A nanobody against a plasmid stabilization protein

A leucine sat in a loop of our target, a plasmid stabilization protein, where side chains from all three of a nanobody's binding loops, the CDRs, met it. Around it lay two phenylalanines, several acidic residues and stretches of accessible backbone.

The target sequence was: MFKIFWLESAVDDLARLKAFLEKASPKAASIAAKLIKNATNKLQEFPLIGQDVEGLEDFYDIFIEFGASGYHLRYRVFNQKIYIIHIKHARELSFK

The starting nanobody was: EVQVVESGGGLVQPGGSLRLSCAASGFTPSMRLTSMAWYRQAPGNQHERVAIILASGSTNYPDSVKGRFTISRDNAKNTGYLQMNSLKSEDTAVYYCARKVINRARGKSYFYWGQGTQVTVSS

The predicted pose of the binder on its target:
Amino acid sequence: MFKIFWLESAVDDLARLKAFLEKASPKAASIAAKLIKNATNKLQEFPLIGQDVEGLEDFYDIFIEFGASGYHLRYRVFNQKIYIIHIKHARELSFK
Amino acid sequence: EVQVVESGGGLVQPGGSLRLSCAASGFTPSMRLTSMAWYRQAPGNQHERVAIILASGSTNYPDSVKGRFTISRDNAKNTGYLQMNSLKSEDTAVYYCARKVINRARGKSYFYWGQGTQVTVSS
Repeated sequence: MFKIFWLESAVDDLARLKAFLEKASPKAASIAAKLIKNATNKLQEFPLIGQDVEGLEDFYDIFIEFGASGYHLRYRVFNQKIYIIHIKHARELSFK
Repeated sequence: EVQVVESGGGLVQPGGSLRLSCAASGFTPSMRLTSMAWYRQAPGNQHERVAIILASGSTNYPDSVKGRFTISRDNAKNTGYLQMNSLKSEDTAVYYCARKVINRARGKSYFYWGQGTQVTVSS
């Protein structure tokens, strides 16, 4: 079974996303973090459900719905493992 | 429309072998097959992935079938395969092929399942 590893970048992304949401709603931040973690666990059984990333073989993107928007999560399947690489909010580029 | 059809299932005794086929068709010129997986489901159980071949060609198997099952594909025929050796009663299930298709015209990839083929291992 594929083992999940979170890259430091993804851990930092999750912390940033939680902190941003906690300013408005600590409850929503907890729910969002749980949804993201649950989505990554599903990848152990269904690693191919993500959208293929152009130019990056065996890299995938999934969208995790939350409210009216959601999160984009990028992962790689390599050497019997799943690496969680990046997470961003769907509108994050407009704020950074 | 893309269609995925499994075949090659049947009744076999313990210790026997079967080769499942997974034919894909209905492609437009903008579509490409990439990765593929085989899943199985016994009554009352969740789907279990039994083999995967990634776009890179790398393969992965769960411990329950490692060394007994081999996934392969023939891209010229748009057909994938699951060779199942040393079959056991716990391998009894409906086997599903899942094919990944990239559509370059739409900039998206899609995941297609077949309807399944029954494998029964019984003495």

Every structure and outcome here came from prediction, not measurement. Numbering runs sequentially along each chain, with no antibody scheme. Each variant was built on the best design so far, the baseline, and compared with it. All substitutions were in the binder.

We begin with isoleucine 52 to leucine in CDR2, plus lysine 100 to threonine and isoleucine 102 to tyrosine in CDR3. With these made, the nanobody was predicted to bind far worse. Its Ile52 had rested against target Phe2 and Leu48, while its Lys100 and Ile102 had engaged target Asp52. No reliable arrangement of the complex emerged, and no single substitution could be blamed.

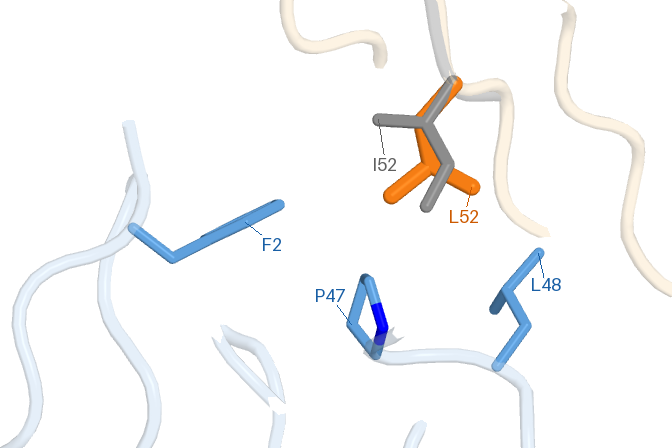
Isoleucine 52 to leucine is overlaid on the earlier pose, with the old side chain gray, the new one orange, and target Phe2, Pro47 and Leu48 blue. The close-ups each come from a single predicted structure, whose polar contacts are dashed; the text goes by what most predictions agree on, which may be fewer bonds.

Adding serine 109 to threonine, in CDR3, was expected to make binding much weaker. The serine had hydrogen-bonded to target Gln51 and to both the backbone and side chain of target Asp52. The variant could not be placed with confidence; perhaps the extra methyl group disturbed this close network.

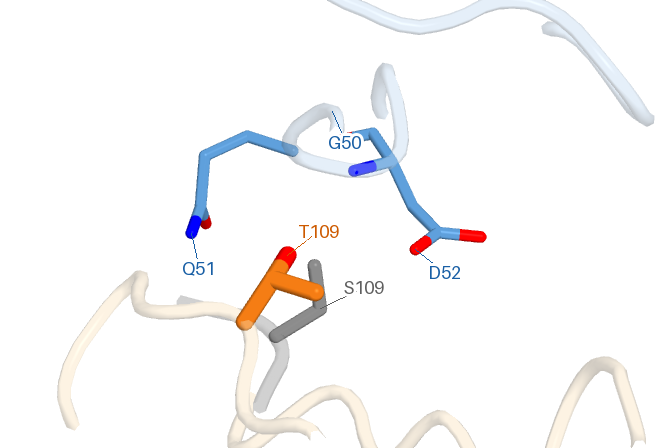
Serine 109 to threonine is overlaid on the earlier pose beside target Gly50, Gln51 and Asp52.

The form with serine 35 to lysine, in CDR1, performed far worse than the baseline in prediction. The serine had lain against target Leu48. The new complex was uncertain, but a long, charged side chain plausibly suited that hydrophobic neighbor poorly.

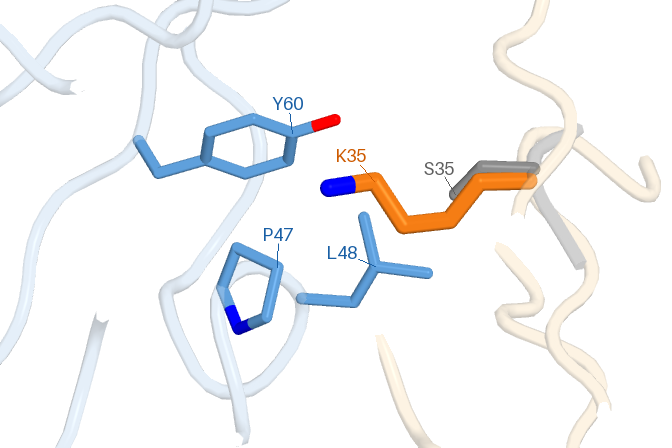
Serine 35 to lysine is overlaid on the earlier pose near target Pro47, Leu48 and Tyr60.

When introduced into CDR3, phenylalanine 111 to valine improved predicted binding, and it was carried forward. Both side chains touched target Leu48, so the contacts alone did not explain the gain. An aliphatic group may have fitted there more comfortably than a ring.

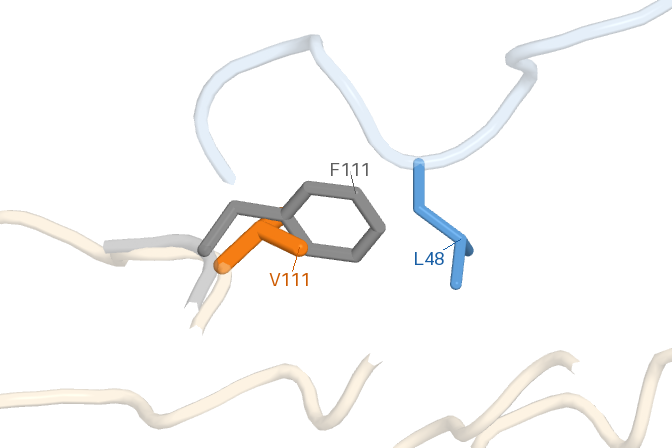
Phenylalanine 111 to valine is shown beside target Leu48.

With serine 35 changed to glycine, the nanobody was predicted to bind better, and this became the baseline. Glycine only grazed target Leu48, but binder Ile52 gained contact with target Pro47. Removing the side chain may have let the surfaces settle closer, which would also fit lysine's result.

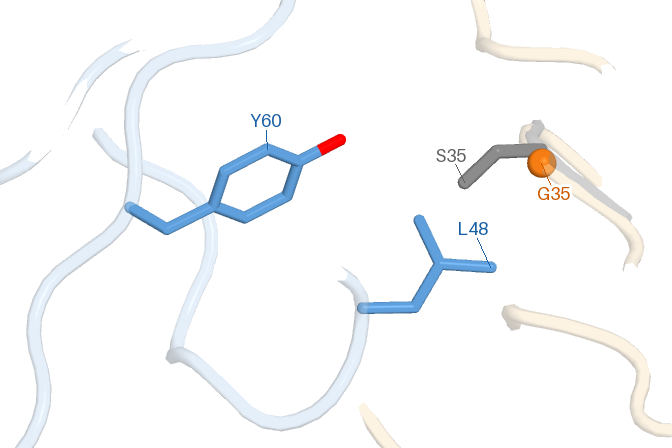
Serine 35 to glycine is shown with target Leu48 and Tyr60.

Adding lysine 100 to methionine was expected to weaken binding greatly. The lysine had touched target Leu48, hydrogen-bonded to the backbone of target Leu48 and Gly50, and formed a salt bridge with target Asp52. Methionine has similar reach but neither charge nor donor hydrogens, probably why no convincing complex appeared.

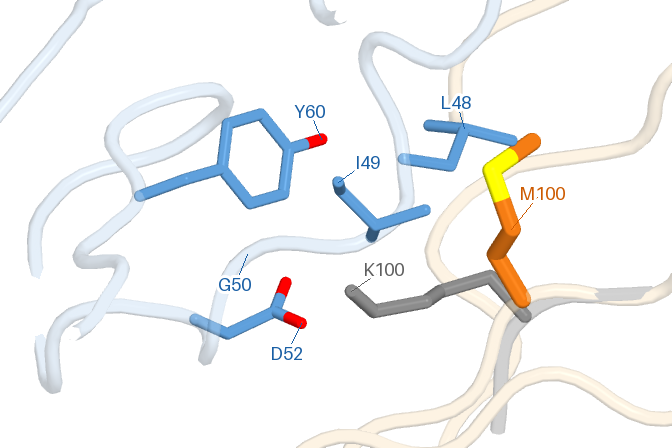
Lysine 100 to methionine is overlaid on the earlier pose near target Leu48, Gly50 and Asp52.

The form with leucine 54 to tryptophan, in CDR2, was computed to perform far worse than the baseline. Leucine had touched target Asp58 and Val77. Tryptophan kept Val77 but traded Asp58 for the target's Phe2, Pro47, Leu48 and Tyr60. Meanwhile, binder Arg49 lost a backbone hydrogen bond to target Glu45, and binder Ile52 and Ala55 lost some packing. The large ring seemingly made room at its neighbors' expense.

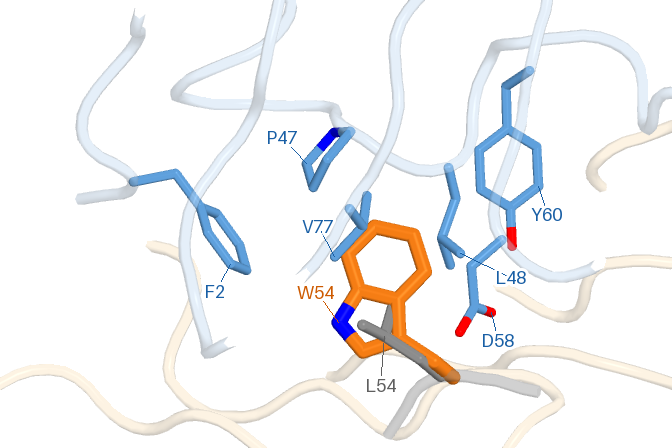
Leucine 54 to tryptophan is shown among target Phe2, Pro47, Leu48, Asp58, Tyr60 and Val77.

When introduced into CDR2, asparagine 60 to methionine left predicted binding about the same, and it was not kept. Methionine still touched target Phe2 and Gln80, giving up the hydrogen bond to the latter while reaching target Val77 and Asn79. Binder Arg49 gained packing, and binder Ile52 and Ala55 lost some, so the changes may have cancelled.

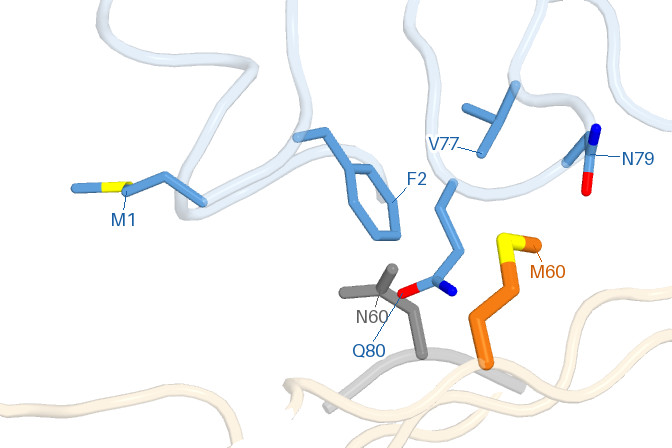
Asparagine 60 to methionine is shown with target Phe2, Val77, Asn79 and Gln80.

With isoleucine 52 to methionine, leucine 54 to phenylalanine and serine 56 to glutamate made together, the nanobody was predicted to bind far worse. Its position on the target became uncertain. Binder Ser56 had hydrogen-bonded to target Asp58 beside target Glu57, so charge repulsion was one possible cause and crowding within CDR2 another.

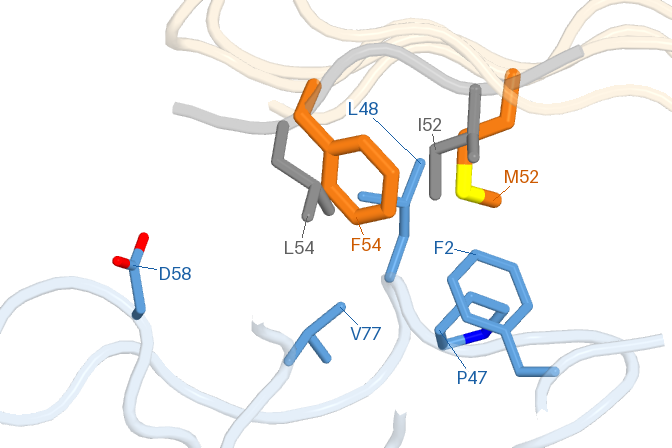
Isoleucine 52 to methionine and leucine 54 to phenylalanine are shown near target Phe2, Leu48, Asp58 and Val77.

Adding lysine 100 to arginine was expected to make binding much weaker. The positive charge remained, yet no dependable complex emerged. The site formed by the target's loop backbone and Asp52 apparently suited lysine's compact tip better than a broad, flat guanidinium group.

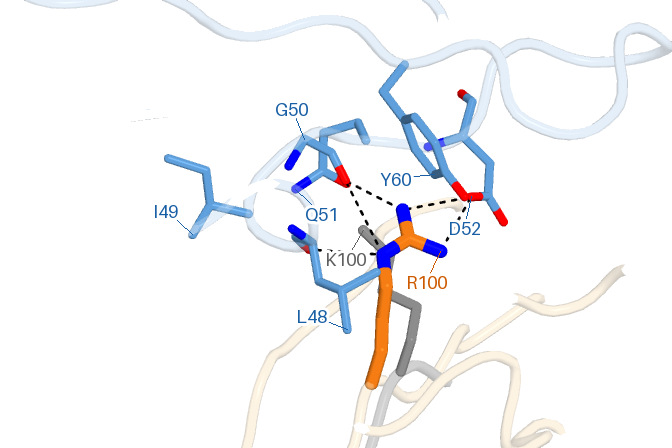
Lysine 100 to arginine is shown with target Leu48, Gly50 and Asp52.

The variant combining glycine 35 to aspartate, serine 109 to aspartate and valine 111 to isoleucine fell far below the baseline in prediction. Its geometry was unresolved. One new carboxylate would have faced the target's hydrophobic Leu48 and the other its acidic Asp52; either could have hurt, and isoleucine's effect could not be separated.

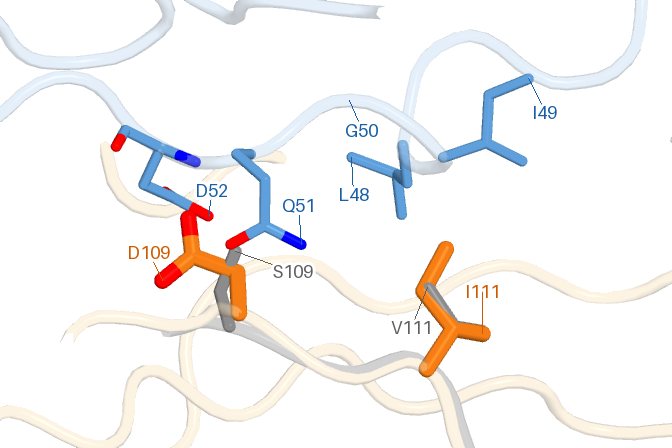
Serine 109 to aspartate and valine 111 to isoleucine are overlaid on the earlier pose near target Leu48, Gln51 and Asp52.

Introduced together, serine 56 to arginine, lysine 108 to serine and serine 109 to isoleucine severely impaired predicted binding. No trustworthy structure resulted. The lysine had merely brushed target Gln51, so losing the serine hydroxyls that bonded to target Asp58 and Asp52 seemed the likelier cause.

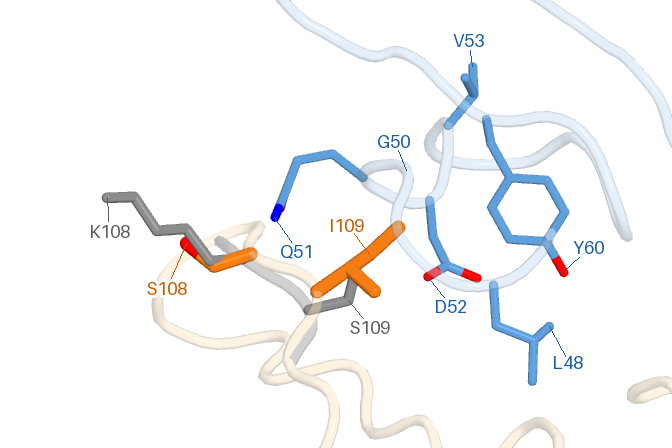
Serine 109 to isoleucine and lysine 108 to serine are overlaid on the earlier pose near target Gln51 and Asp52.

With leucine 54 to phenylalanine, tyrosine 61 to phenylalanine and serine 109 to proline, the nanobody was predicted to bind far worse. The ring at binder position 54 made the same contacts as tryptophan, and binder Arg49 again lost a bond to target Glu45. Proline touched target Gln51 but made none of serine's hydrogen bonds, although binder Gly107 gained one to that glutamine. Binder position 61 had no lasting contact either way, so suspicion fell on the other two.

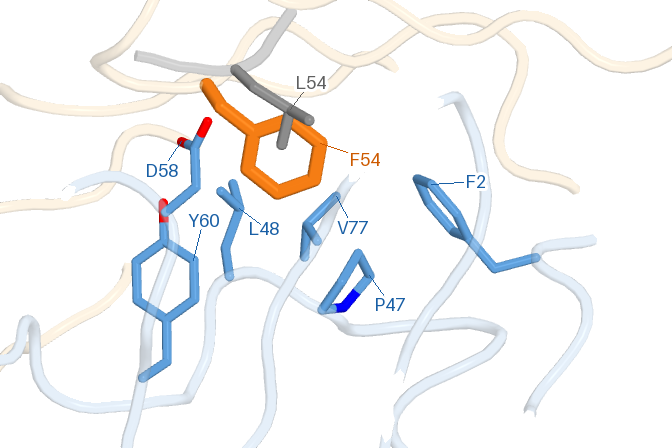
Leucine 54 to phenylalanine is shown among target Phe2, Pro47, Leu48, Asp58, Tyr60 and Val77.

Adding methionine 31 to leucine, lysine 100 to leucine and isoleucine 102 to threonine was expected to weaken binding sharply. The CDR1 methionine had made no steady contact, whereas both CDR3 residues had met target Asp52. The complex could not be modelled reliably, and losing lysine's polar bonds may have been enough.

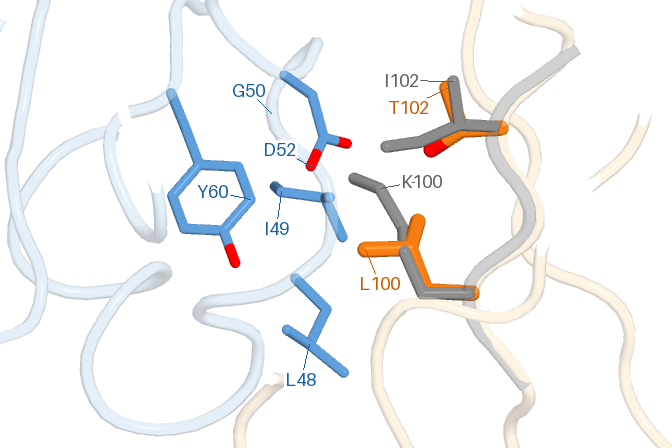
Lysine 100 to leucine and isoleucine 102 to threonine are overlaid on the earlier pose near target Leu48, Gly50 and Asp52.

The variant combining proline 29 to phenylalanine, arginine 106 to proline and valine 111 to leucine outperformed the baseline in prediction, and all three were carried forward. Leucine kept the contact with target Leu48 and also reached target Ile49, which may have helped. Binder positions 29 and 106 made no steady contact before or after, but could have influenced the shapes of CDR1 and CDR3, so the credit belonged to the set.

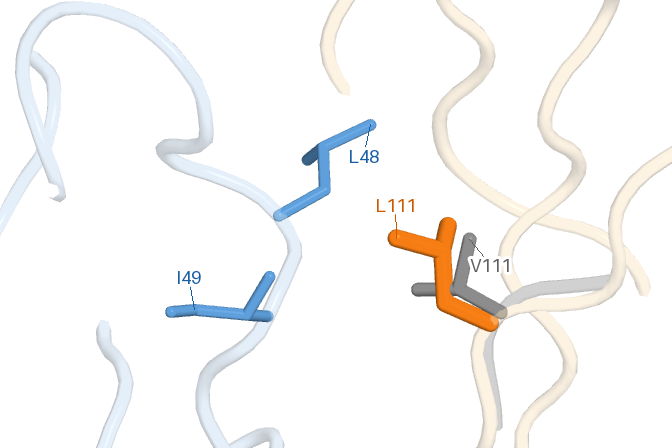
Valine 111 to leucine is shown beside target Leu48 and Ile49.

Introduced together, alanine 37 to valine, isoleucine 52 to tryptophan and isoleucine 102 to histidine greatly impaired predicted binding. The original residues had, respectively, skimmed target Leu48, nestled against target Phe2, Pro47 and Leu48, and touched target Asp52. No clear binding mode emerged, possibly because of added bulk around the target's leucine.

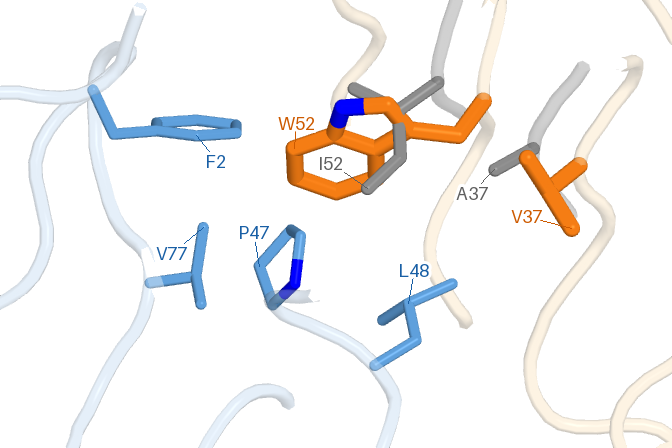
Isoleucine 52 to tryptophan and alanine 37 to valine are shown near target Phe2, Pro47 and Leu48.

With threonine 34 to leucine, leucine 54 to isoleucine and asparagine 60 to aspartate, the nanobody was predicted to bind far worse. The first two positions kept their contacts, but aspartate lacked the hydrogen bond to target Gln80. Binder Ile102 also lost contact with target Asp52, while binder Ser56 gained a backbone bond to target Glu57. Those losses, or extra negative charge near an acidic surface, might have been responsible.

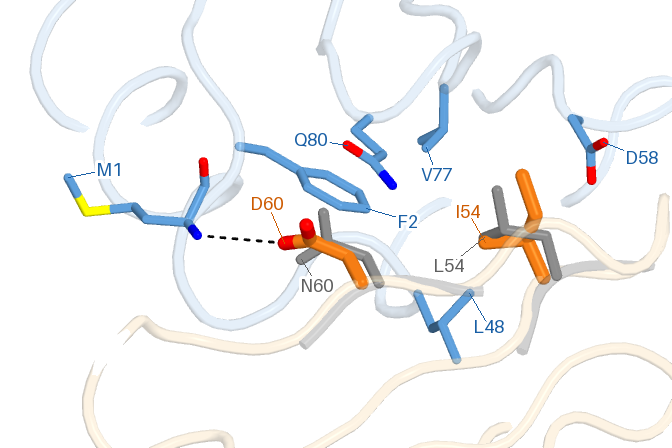
Leucine 54 to isoleucine and asparagine 60 to aspartate are shown with target Phe2, Asp58, Val77 and Gln80.

Adding serine 109 to threonine, now to the updated baseline, was expected to make binding much weaker. This time the contacts could be read. Threonine kept the bonds to target Gln51 and the backbone of target Asp52, but lost the one to that aspartate's side chain. Binder Lys100 gained packing against target Leu48, Asp52 and Tyr60, apparently without compensating.

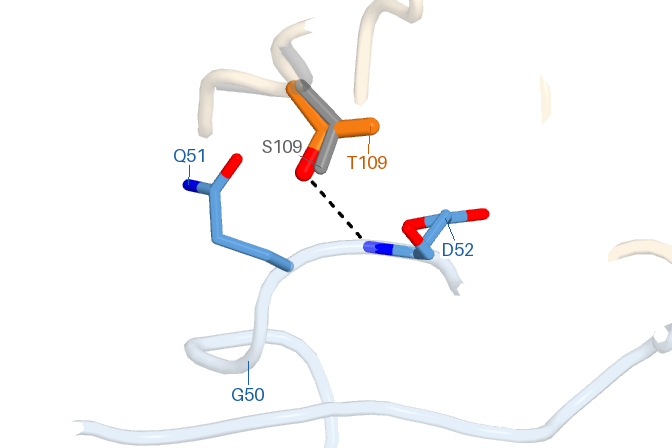
Serine 109 to threonine is shown beside target Gly50, Gln51 and Asp52.

The best design overall thus carried proline 29 to phenylalanine, serine 35 to glycine, arginine 106 to proline and phenylalanine 111 to leucine. Its interface was modelled with confidence, and its predicted binding ranked far above that of the starting nanobody.

Its sequence was: EVQVVESGGGLVQPGGSLRLSCAASGFTFSMRLTGMAWYRQAPGNQHERVAIILASGSTNYPDSVKGRFTISRDNAKNTGYLQMNSLKSEDTAVYYCARKVINRAPGKSYLYWGQGTQVTVSS

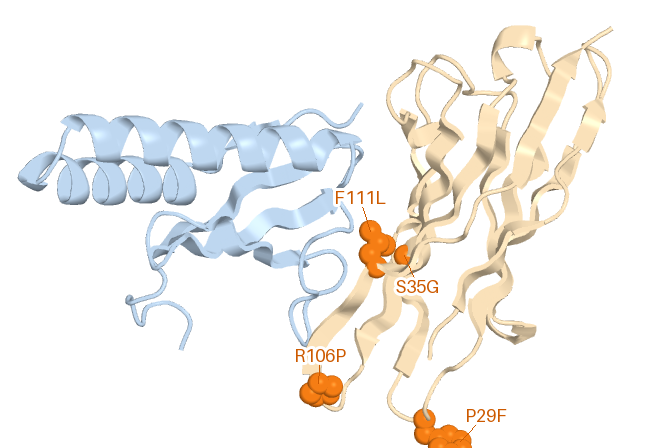
The whole final complex is shown with the target pale blue, the binder pale orange and side chains that differ from the start as orange spheres.

So what did this target want? The predictions favored lysine at binder position 100 and serine at 109, bonding to target Asp52 and the nearby backbone. Around target Leu48, they favored glycine at binder position 35 and an aliphatic side chain at 111, with Ile52 retained alongside. In CDR2 they favored leucine at 54 and accepted asparagine or methionine at 60. Binder Ser56 held target Asp58, and framework Tyr39, Arg49 and Trp113 covered target Gln44 to Phe46, though none of these four was tested alone.

The predictions argued against aromatic bulk at binder position 54, a long charged side chain at 35, and even conservative replacements at 100 and 109. Less certainly, since the evidence came from combined substitutions, they also favored keeping new negative charges away from this acidic surface.